# A minibinder for a metallo-beta-lactamase domain-containing protein

Our target was a metallo-beta-lactamase domain-containing protein from a Gammaproteobacteria bacterium.

Target sequence: MFSGDTTTNDGLWNTLNNKPPFDMLIVEAAFSDADRELSIASRHYCPELLAADLLKLAHRPKIYLTHPKPGDEDTIFTECRAHLSGYDLHRLCAGDSFTL

Starting binder sequence: GRLKAVAVEFDDPKNEIDIYLVDANNNIEKEVLPQPPSEYDYSWKTRETIDFVKNADGTVTITKREVKLQ

In silico complex, binder last:
Amino acid sequence: MFSGDTTTNDGLWNTLNNKPPFDMLIVEAAFSDADRELSIASRHYCPELLAADLLKLAHRPKIYLTHPKPGDEDTIFTECRAHLSGYDLHRLCAGDSFTL
Amino acid sequence: GRLKAVAVEFDDPKNEIDIYLVDANNNIEKEVLPQPPSEYDYSWKTRETIDFVKNADGTVTITKREVKLQ
């Protein structure tokens, strides 16, 4: 049933909502919005769909984006900044590391 | 108490969502959720992985590493 029931990813956000708050969320934005149909078919996020699903998250961590389609990295991040303007948004690049 | 970090990775070959958690004491936990098979396998070219390493001094280092798939 497609009528607003996106249950597989709802399980993800439900699980995270049942956790204590967290400082950092690392999550993928794999495709540009132009590739929205591929995003749906592959079950990987584009910025529009990620932003819609992040509304389901009760916590407000810093958001770190990973896993962009090679060649589209700048476009994907630009679109994420546009869709997620109210979030503390960060871009991870290959080789980036941080110690907790 | 607060968790330090959560990382979410979609594992297309296993049809799973992997959730990695770093707690306030730097313990690293993994939870796995099922995901229906996709109509299209995205992982065909470049796979990026998030590595978690608990260091000897008790800290945790998180690294984004590119792994090329052939």

Every structure and binding outcome here came from computation, not measurement.

## The binder's first strand and the loops

We began with a design carrying p.Leu3His, p.Asp12Tyr and p.Glu39Val, and predicted affinity stayed about level. Binder His3 lay against target Pro20 and Phe22, just as leucine had. Binder Tyr12 added hydrogen bonds to target Glu28 and the Arg43 backbone, while binder Val39 leaned on target Ala41. Those extra contacts brought no net benefit, so the start remained the running best.

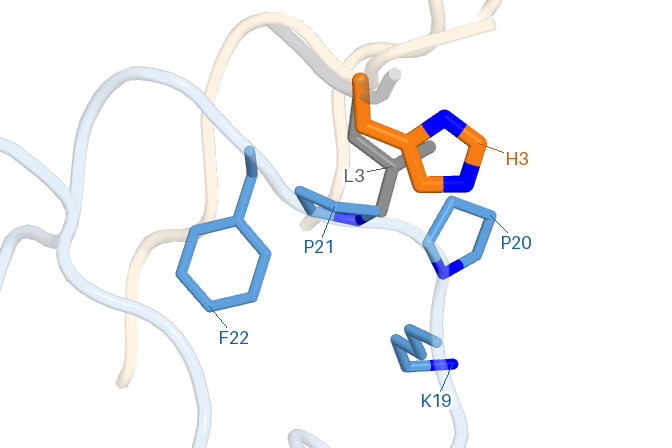
Here is p.Leu3His near target Pro20 and Phe22, with the old side chain gray, the new one orange and target residues blue. These views use one predicted model apiece and draw its polar contacts as dashes; the text counts only contacts that most of the models share.

The next design paired p.Leu3His with p.Phe10Thr, and the calculation had no preference. The binder's Phe10 ring had spanned target Glu28, His44 and Tyr45, whereas threonine reached only His44. A new hydrogen bond from binder Glu9 to target His67 may have compensated.

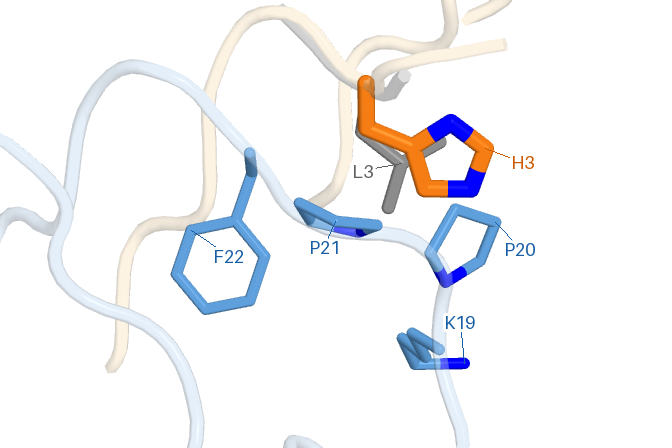
This view shows p.Leu3His beside target Lys19 through Phe22.

## The binder's C-terminal strand

Then came p.Lys64Leu, and predicted affinity rose. Leucine gave up lysine's hydrogen bond to the backbone of target Leu92, but stayed nestled against Leu92, Cys93 and Ala94 and also reached target Thr66. A shorter, uncharged side chain plausibly suited this partly nonpolar patch. This became the running best.

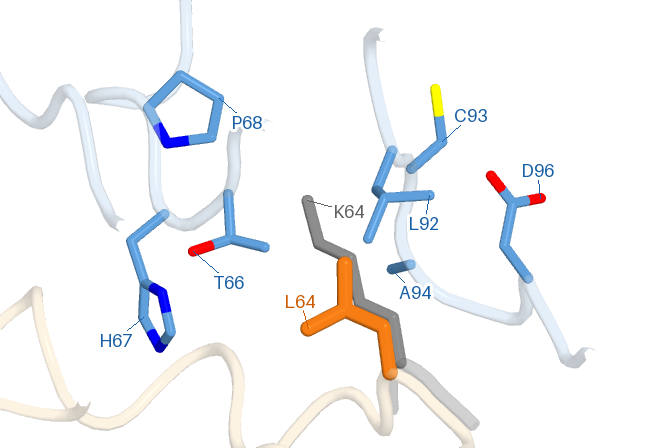
Here p.Lys64Leu appears among target Thr66, Leu92, Cys93 and Ala94.

With p.Thr59Glu and p.Ile62Lys added, the modelled interaction got weaker. Binder Glu59 still touched target Thr99. Binder Ile62, however, had sat against target Ile26, Phe98 and Leu100, and lysine lost Leu100. Placing a charge among hydrophobic residues was the likely cost, although the two mutations were not separated. Both were dropped.

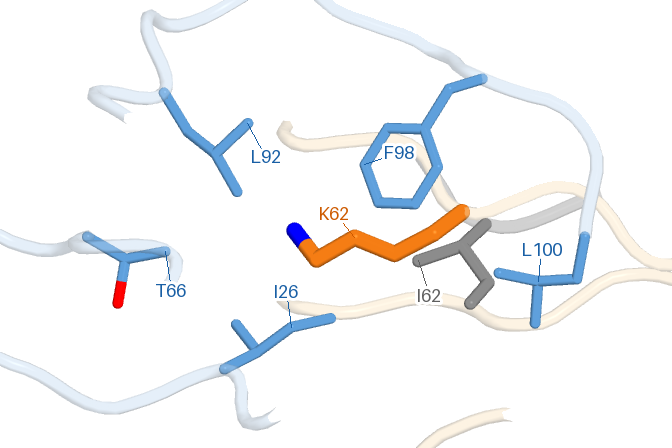
Target Ile26, Phe98 and Leu100 surround p.Ile62Lys.

## The binder's long loop and the paired strands

Combining p.Glu39Asp and p.Tyr42Met made little difference to predicted affinity. Binder Asp39 let go of target Ala41, but binder Met42 covered target Phe31, Ser42 and His44 as tyrosine had. A flexible, nonpolar side chain apparently could stand in for the ring. Neither mutation was kept.

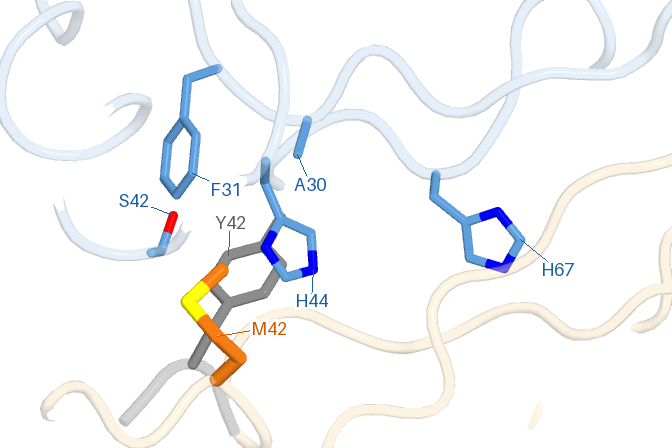
Here is p.Tyr42Met with target Phe31, Ser42 and His44.

The design with p.Glu9Arg, p.Glu31Leu and p.Ile62Val was neither favored nor disfavored by the calculation. Binder position 9 only grazed the target either way, and binder Leu31 could not keep glutamate's salt bridge to target Lys19. Binder Val62 lost target Ile26 but held Phe98 and Leu100. Compare that with lysine: staying hydrophobic may have mattered more here than size. The running best stood.

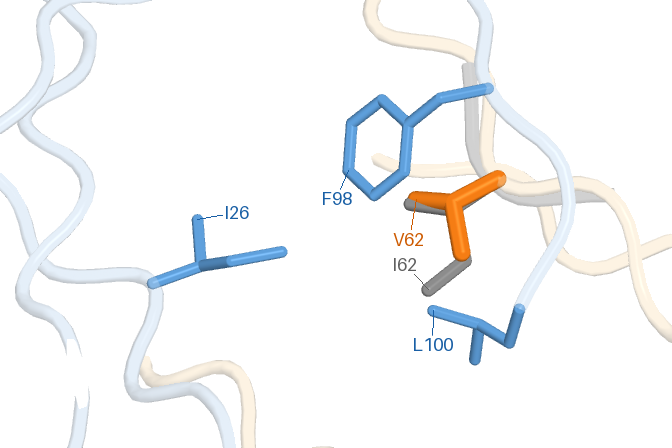
This close-up shows p.Ile62Val near target Ile26, Phe98 and Leu100.

Next were p.Lys4Gln, p.Asp12Asn and p.Arg47Glu, which left the modelled interaction about as strong. Binder Gln4 preserved the hydrogen bonds to target Asp23 and Met24, understandably, since these joined backbone to backbone. Binder Asn12 traded target His44 for the Ser42 backbone, and binder Glu47 merely brushed target His67. None was carried forward.

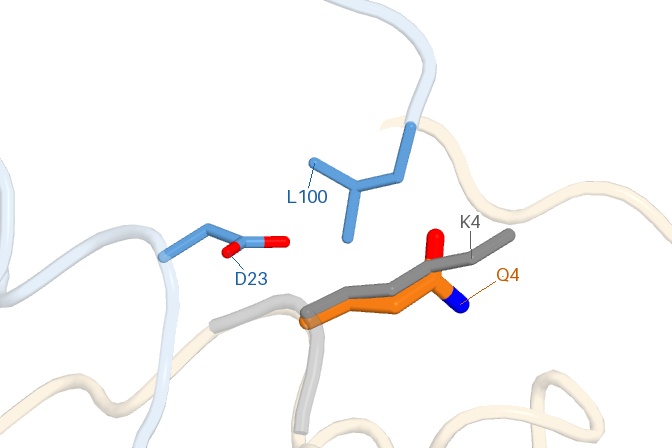
Target Asp23 and Leu100 are drawn beside p.Lys4Gln.

With p.Val8Ile, p.Gln35Ala and p.Val60Leu, predicted affinity held steady. The larger binder Ile8 reached target Leu25 as well as Leu12, while binder Ala35 lost glutamine's contacts with target Asn9 and Arg43. Binder Leu60 retained the backbone bond to target Leu100. Gains and losses may have cancelled, and the running best was unchanged.

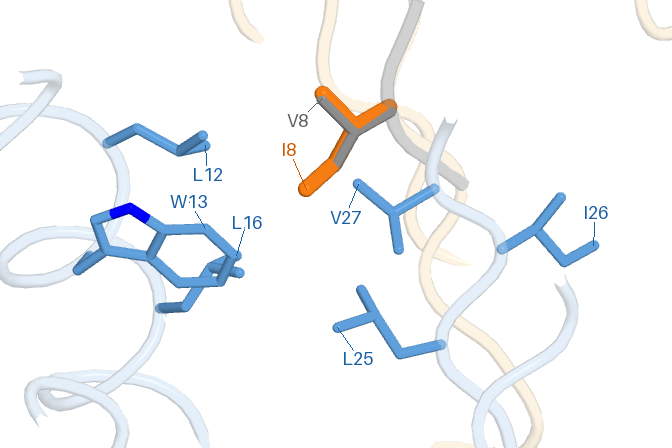
Here p.Val8Ile sits near target Leu12, Leu25 and Ile26.

## Around target Arg43 and Thr66

On its own, p.Asn15Arg was expected neither to help nor to hurt. The binder's asparagine had made no lasting contact, and arginine brought a positive charge close to target Arg43. You might anticipate repulsion, but no net penalty appeared. The design was set aside.

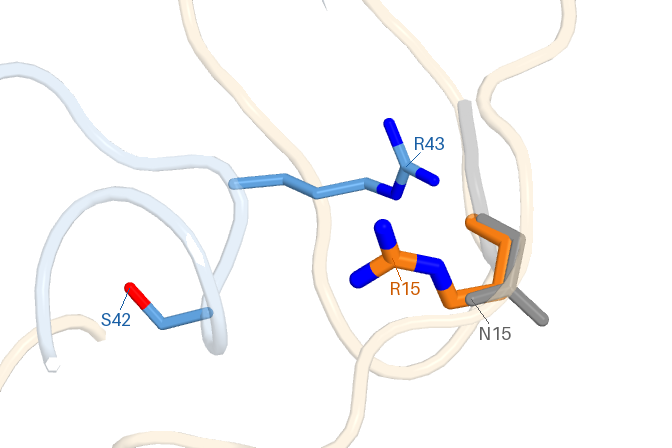
This view shows p.Asn15Arg with target Ser42 and Arg43.

The pair p.Ser38Ala and p.Leu64Asn was favored by the calculation. Binder Ala38 rested against target Ser42 and Arg43, as serine had. Binder Asn64 gave up some nonpolar contact but stayed against target Leu92, and its amide formed hydrogen bonds to target Thr66 and the Cys93 backbone. Supplying polar partners without a charge could explain the gain, though neither mutation was tested alone. Both entered the running best.

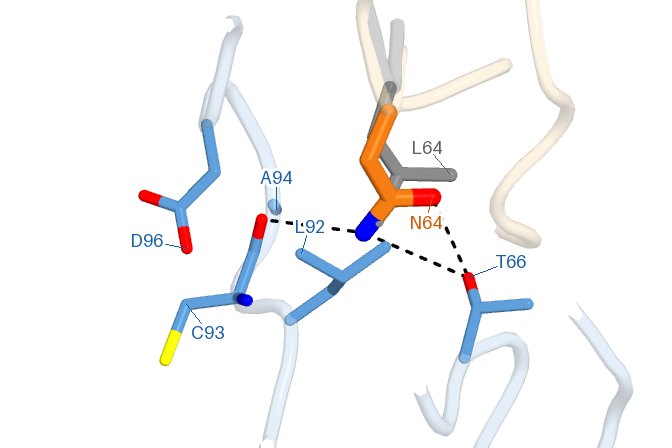
Here is p.Leu64Asn among target Thr66, Leu92 and Cys93.

## The rim of the interface

After p.Pro13Arg, predicted affinity was essentially unchanged. Neither proline nor arginine at this binder loop position engaged the target consistently, and the design was not adopted.

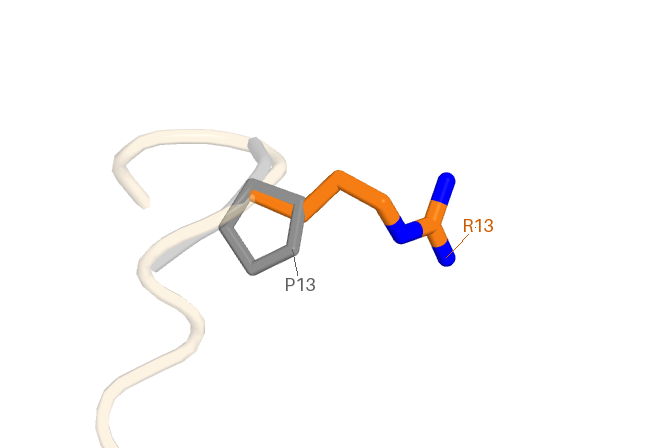
The mutation p.Pro13Arg is shown with no target residue close enough to draw.

For p.Asn25Asp, the calculation was indifferent. This binder loop residue stayed clear of the target before and after, so the new negative charge presumably had no partner. The running best stayed put.

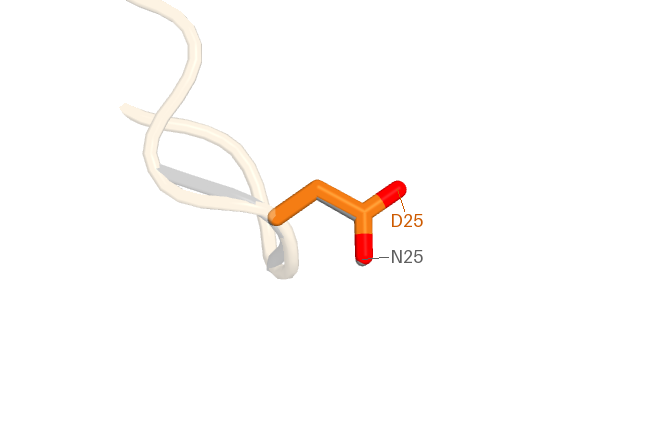
Here is p.Asn25Asp, with no target residue in drawing range.

Putting p.Pro13Arg, p.Asn15Arg and p.Asn25Asp together left the modelled interaction much the same. Binder Arg13 and Asp25 remained away from the target, and binder Arg15 again approached target Arg43. Binder Asn64 gained a hydrogen bond to the backbone of target Leu92, but the running best was not displaced.

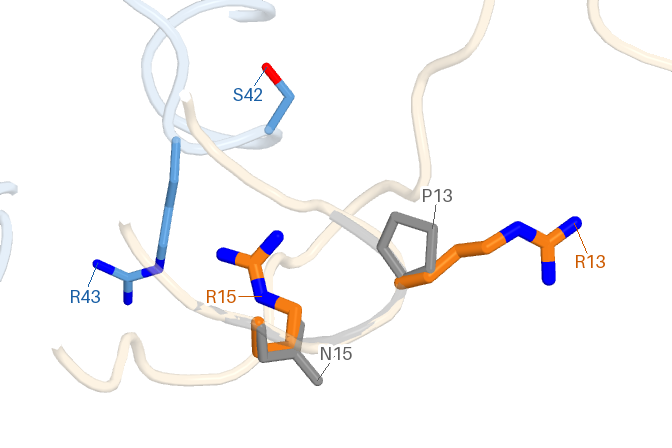
Both p.Asn15Arg and p.Pro13Arg appear with target Ser42 and Arg43.

A design with p.Asn15Arg, p.Thr49Val and p.Phe52His produced no clear shift in predicted affinity. Positions 49 and 52, on the binder's fourth strand, had no persistent target contact in either form, while binder Arg15 stayed near target Arg43. This design was also left behind.

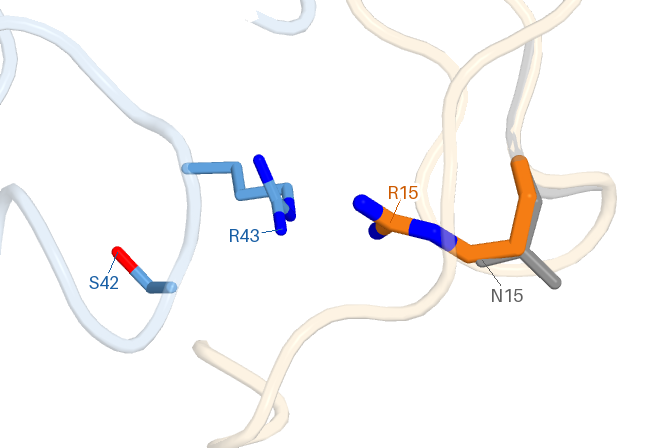
Target Ser42 and Arg43 are shown next to p.Asn15Arg.

With p.Pro13Arg, p.Asn15Arg and p.Ser43Asp, the modelled interaction got stronger, and all three joined the running best. Binder positions 13 and 43 lacked stable target contacts before and after, and binder Arg15 still faced a like charge. Nearby, binder Trp44 shifted from target Pro68 to His44. The arginines had not helped earlier, which pointed toward binder Asp43 or the combination, but the contacts offered no clear explanation.

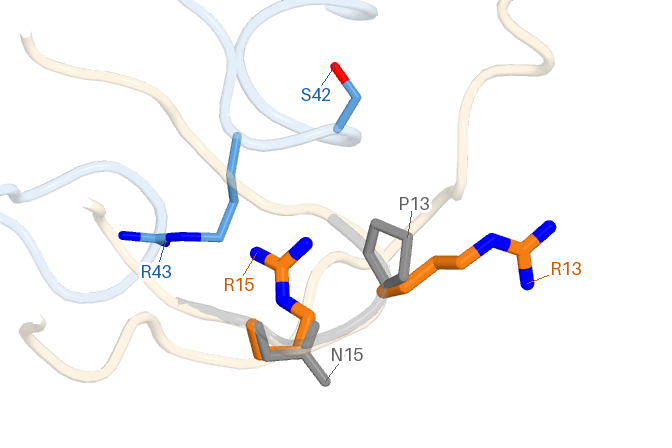
This close-up shows p.Asn15Arg and p.Pro13Arg with target Ser42 and Arg43.

## Around target Phe31, Ile26 and Arg43

Introducing p.Gly1Gln and p.Tyr42Pro kept predicted affinity about where it was. The binder's first residue still only skimmed target Pro20. Binder Pro42 held on to target Phe31 while exchanging Leu38 and Lys69 for Ser42 and His44, again suggesting that the aromatic ring was dispensable. Neither mutation was retained.

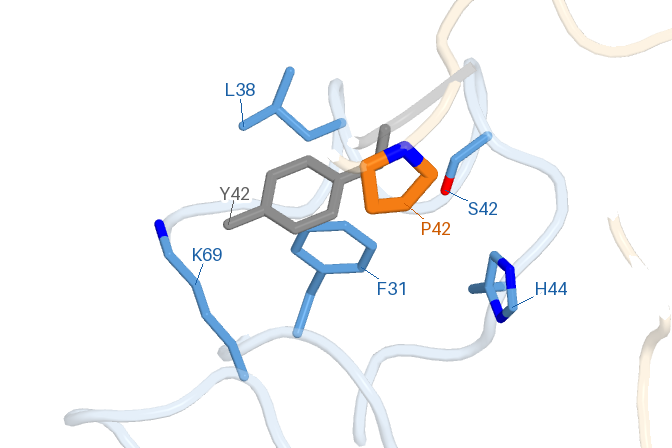
Here is p.Tyr42Pro with target Phe31, Leu38, Ser42, His44 and Lys69.

The combination of p.Val22Ile and p.Ile50Phe was disfavored by the calculation. Binder residue 22 still touched target Leu100, and binder residue 50 still touched target Ile26. Both side chains grew, so crowding was possible, but the contacts did not reveal the cause or the mutation responsible. Both were discarded.

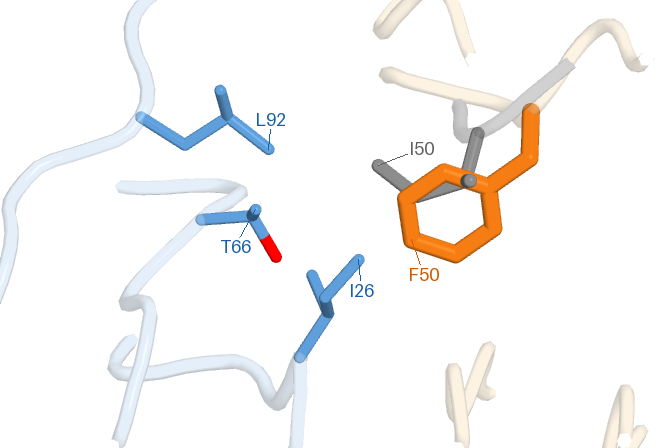
Target Ile26, Thr66 and Leu92 are drawn around p.Ile50Phe.

With p.Gln35Ser, the modelled interaction was about equally strong. The binder's glutamine had hydrogen-bonded to the backbone of target Arg43, whereas the shorter serine scarcely reached target Thr8 and Arg43. That loop bond apparently contributed little, and the running best stood.

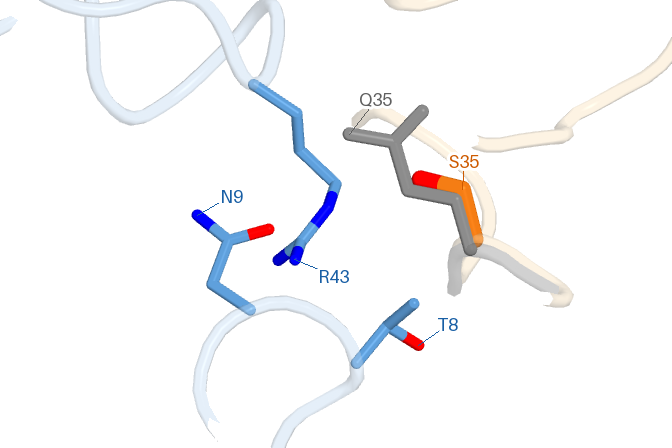
This view shows p.Gln35Ser near target Thr8, Asn9 and Arg43.

## The whole interface

The best design overall carried p.Pro13Arg, p.Asn15Arg, p.Ser38Ala, p.Ser43Asp and p.Lys64Asn relative to the start. The calculation favored it over the start by a large margin, and its interface was predicted with confidence.

Final binder sequence: GRLKAVAVEFDDRKREIDIYLVDANNNIEKEVLPQPPAEYDYDWKTRETIDFVKNADGTVTITNREVKLQ

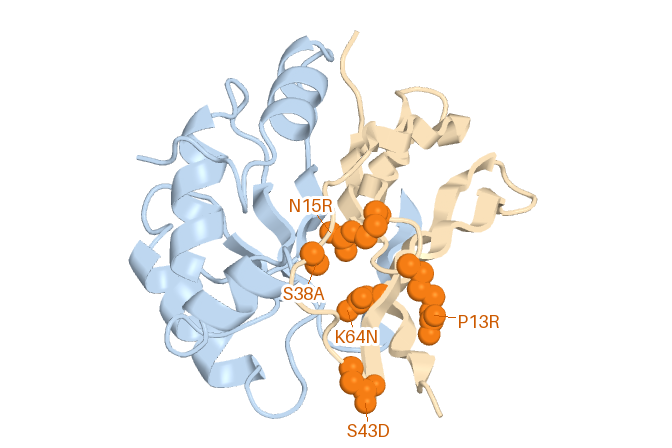
The whole complex shows the target in pale blue and the binder in pale orange, with side chains that differ from the start as orange spheres.

So what did this target want? The predictions favored a binder anchored by backbone pairing: binder residues 3 to 8 along target Pro21 to Ile26, and binder residues 60 to 64 along target Gly95 to Leu100. Around those strands, nonpolar binder Val6, Val8, Ile17 and Ile19 covered the target's Leu12 and Leu16 patch, while binder Val22, Ile50 and Ile62 met the patch formed by target Ile26, Phe98 and Leu100.

At binder position 64, the predictions favored an uncharged side chain over lysine, with asparagine alongside Ala38 doing best. Position 62 accommodated isoleucine or valine, and position 42 accepted tyrosine, methionine or proline against target Phe31. Binder Arg13, Arg15 and Asp43 were favored as a group. The things to avoid, each inferred from paired mutations, were a charge at binder position 62 and extra bulk at positions 22 and 50 together.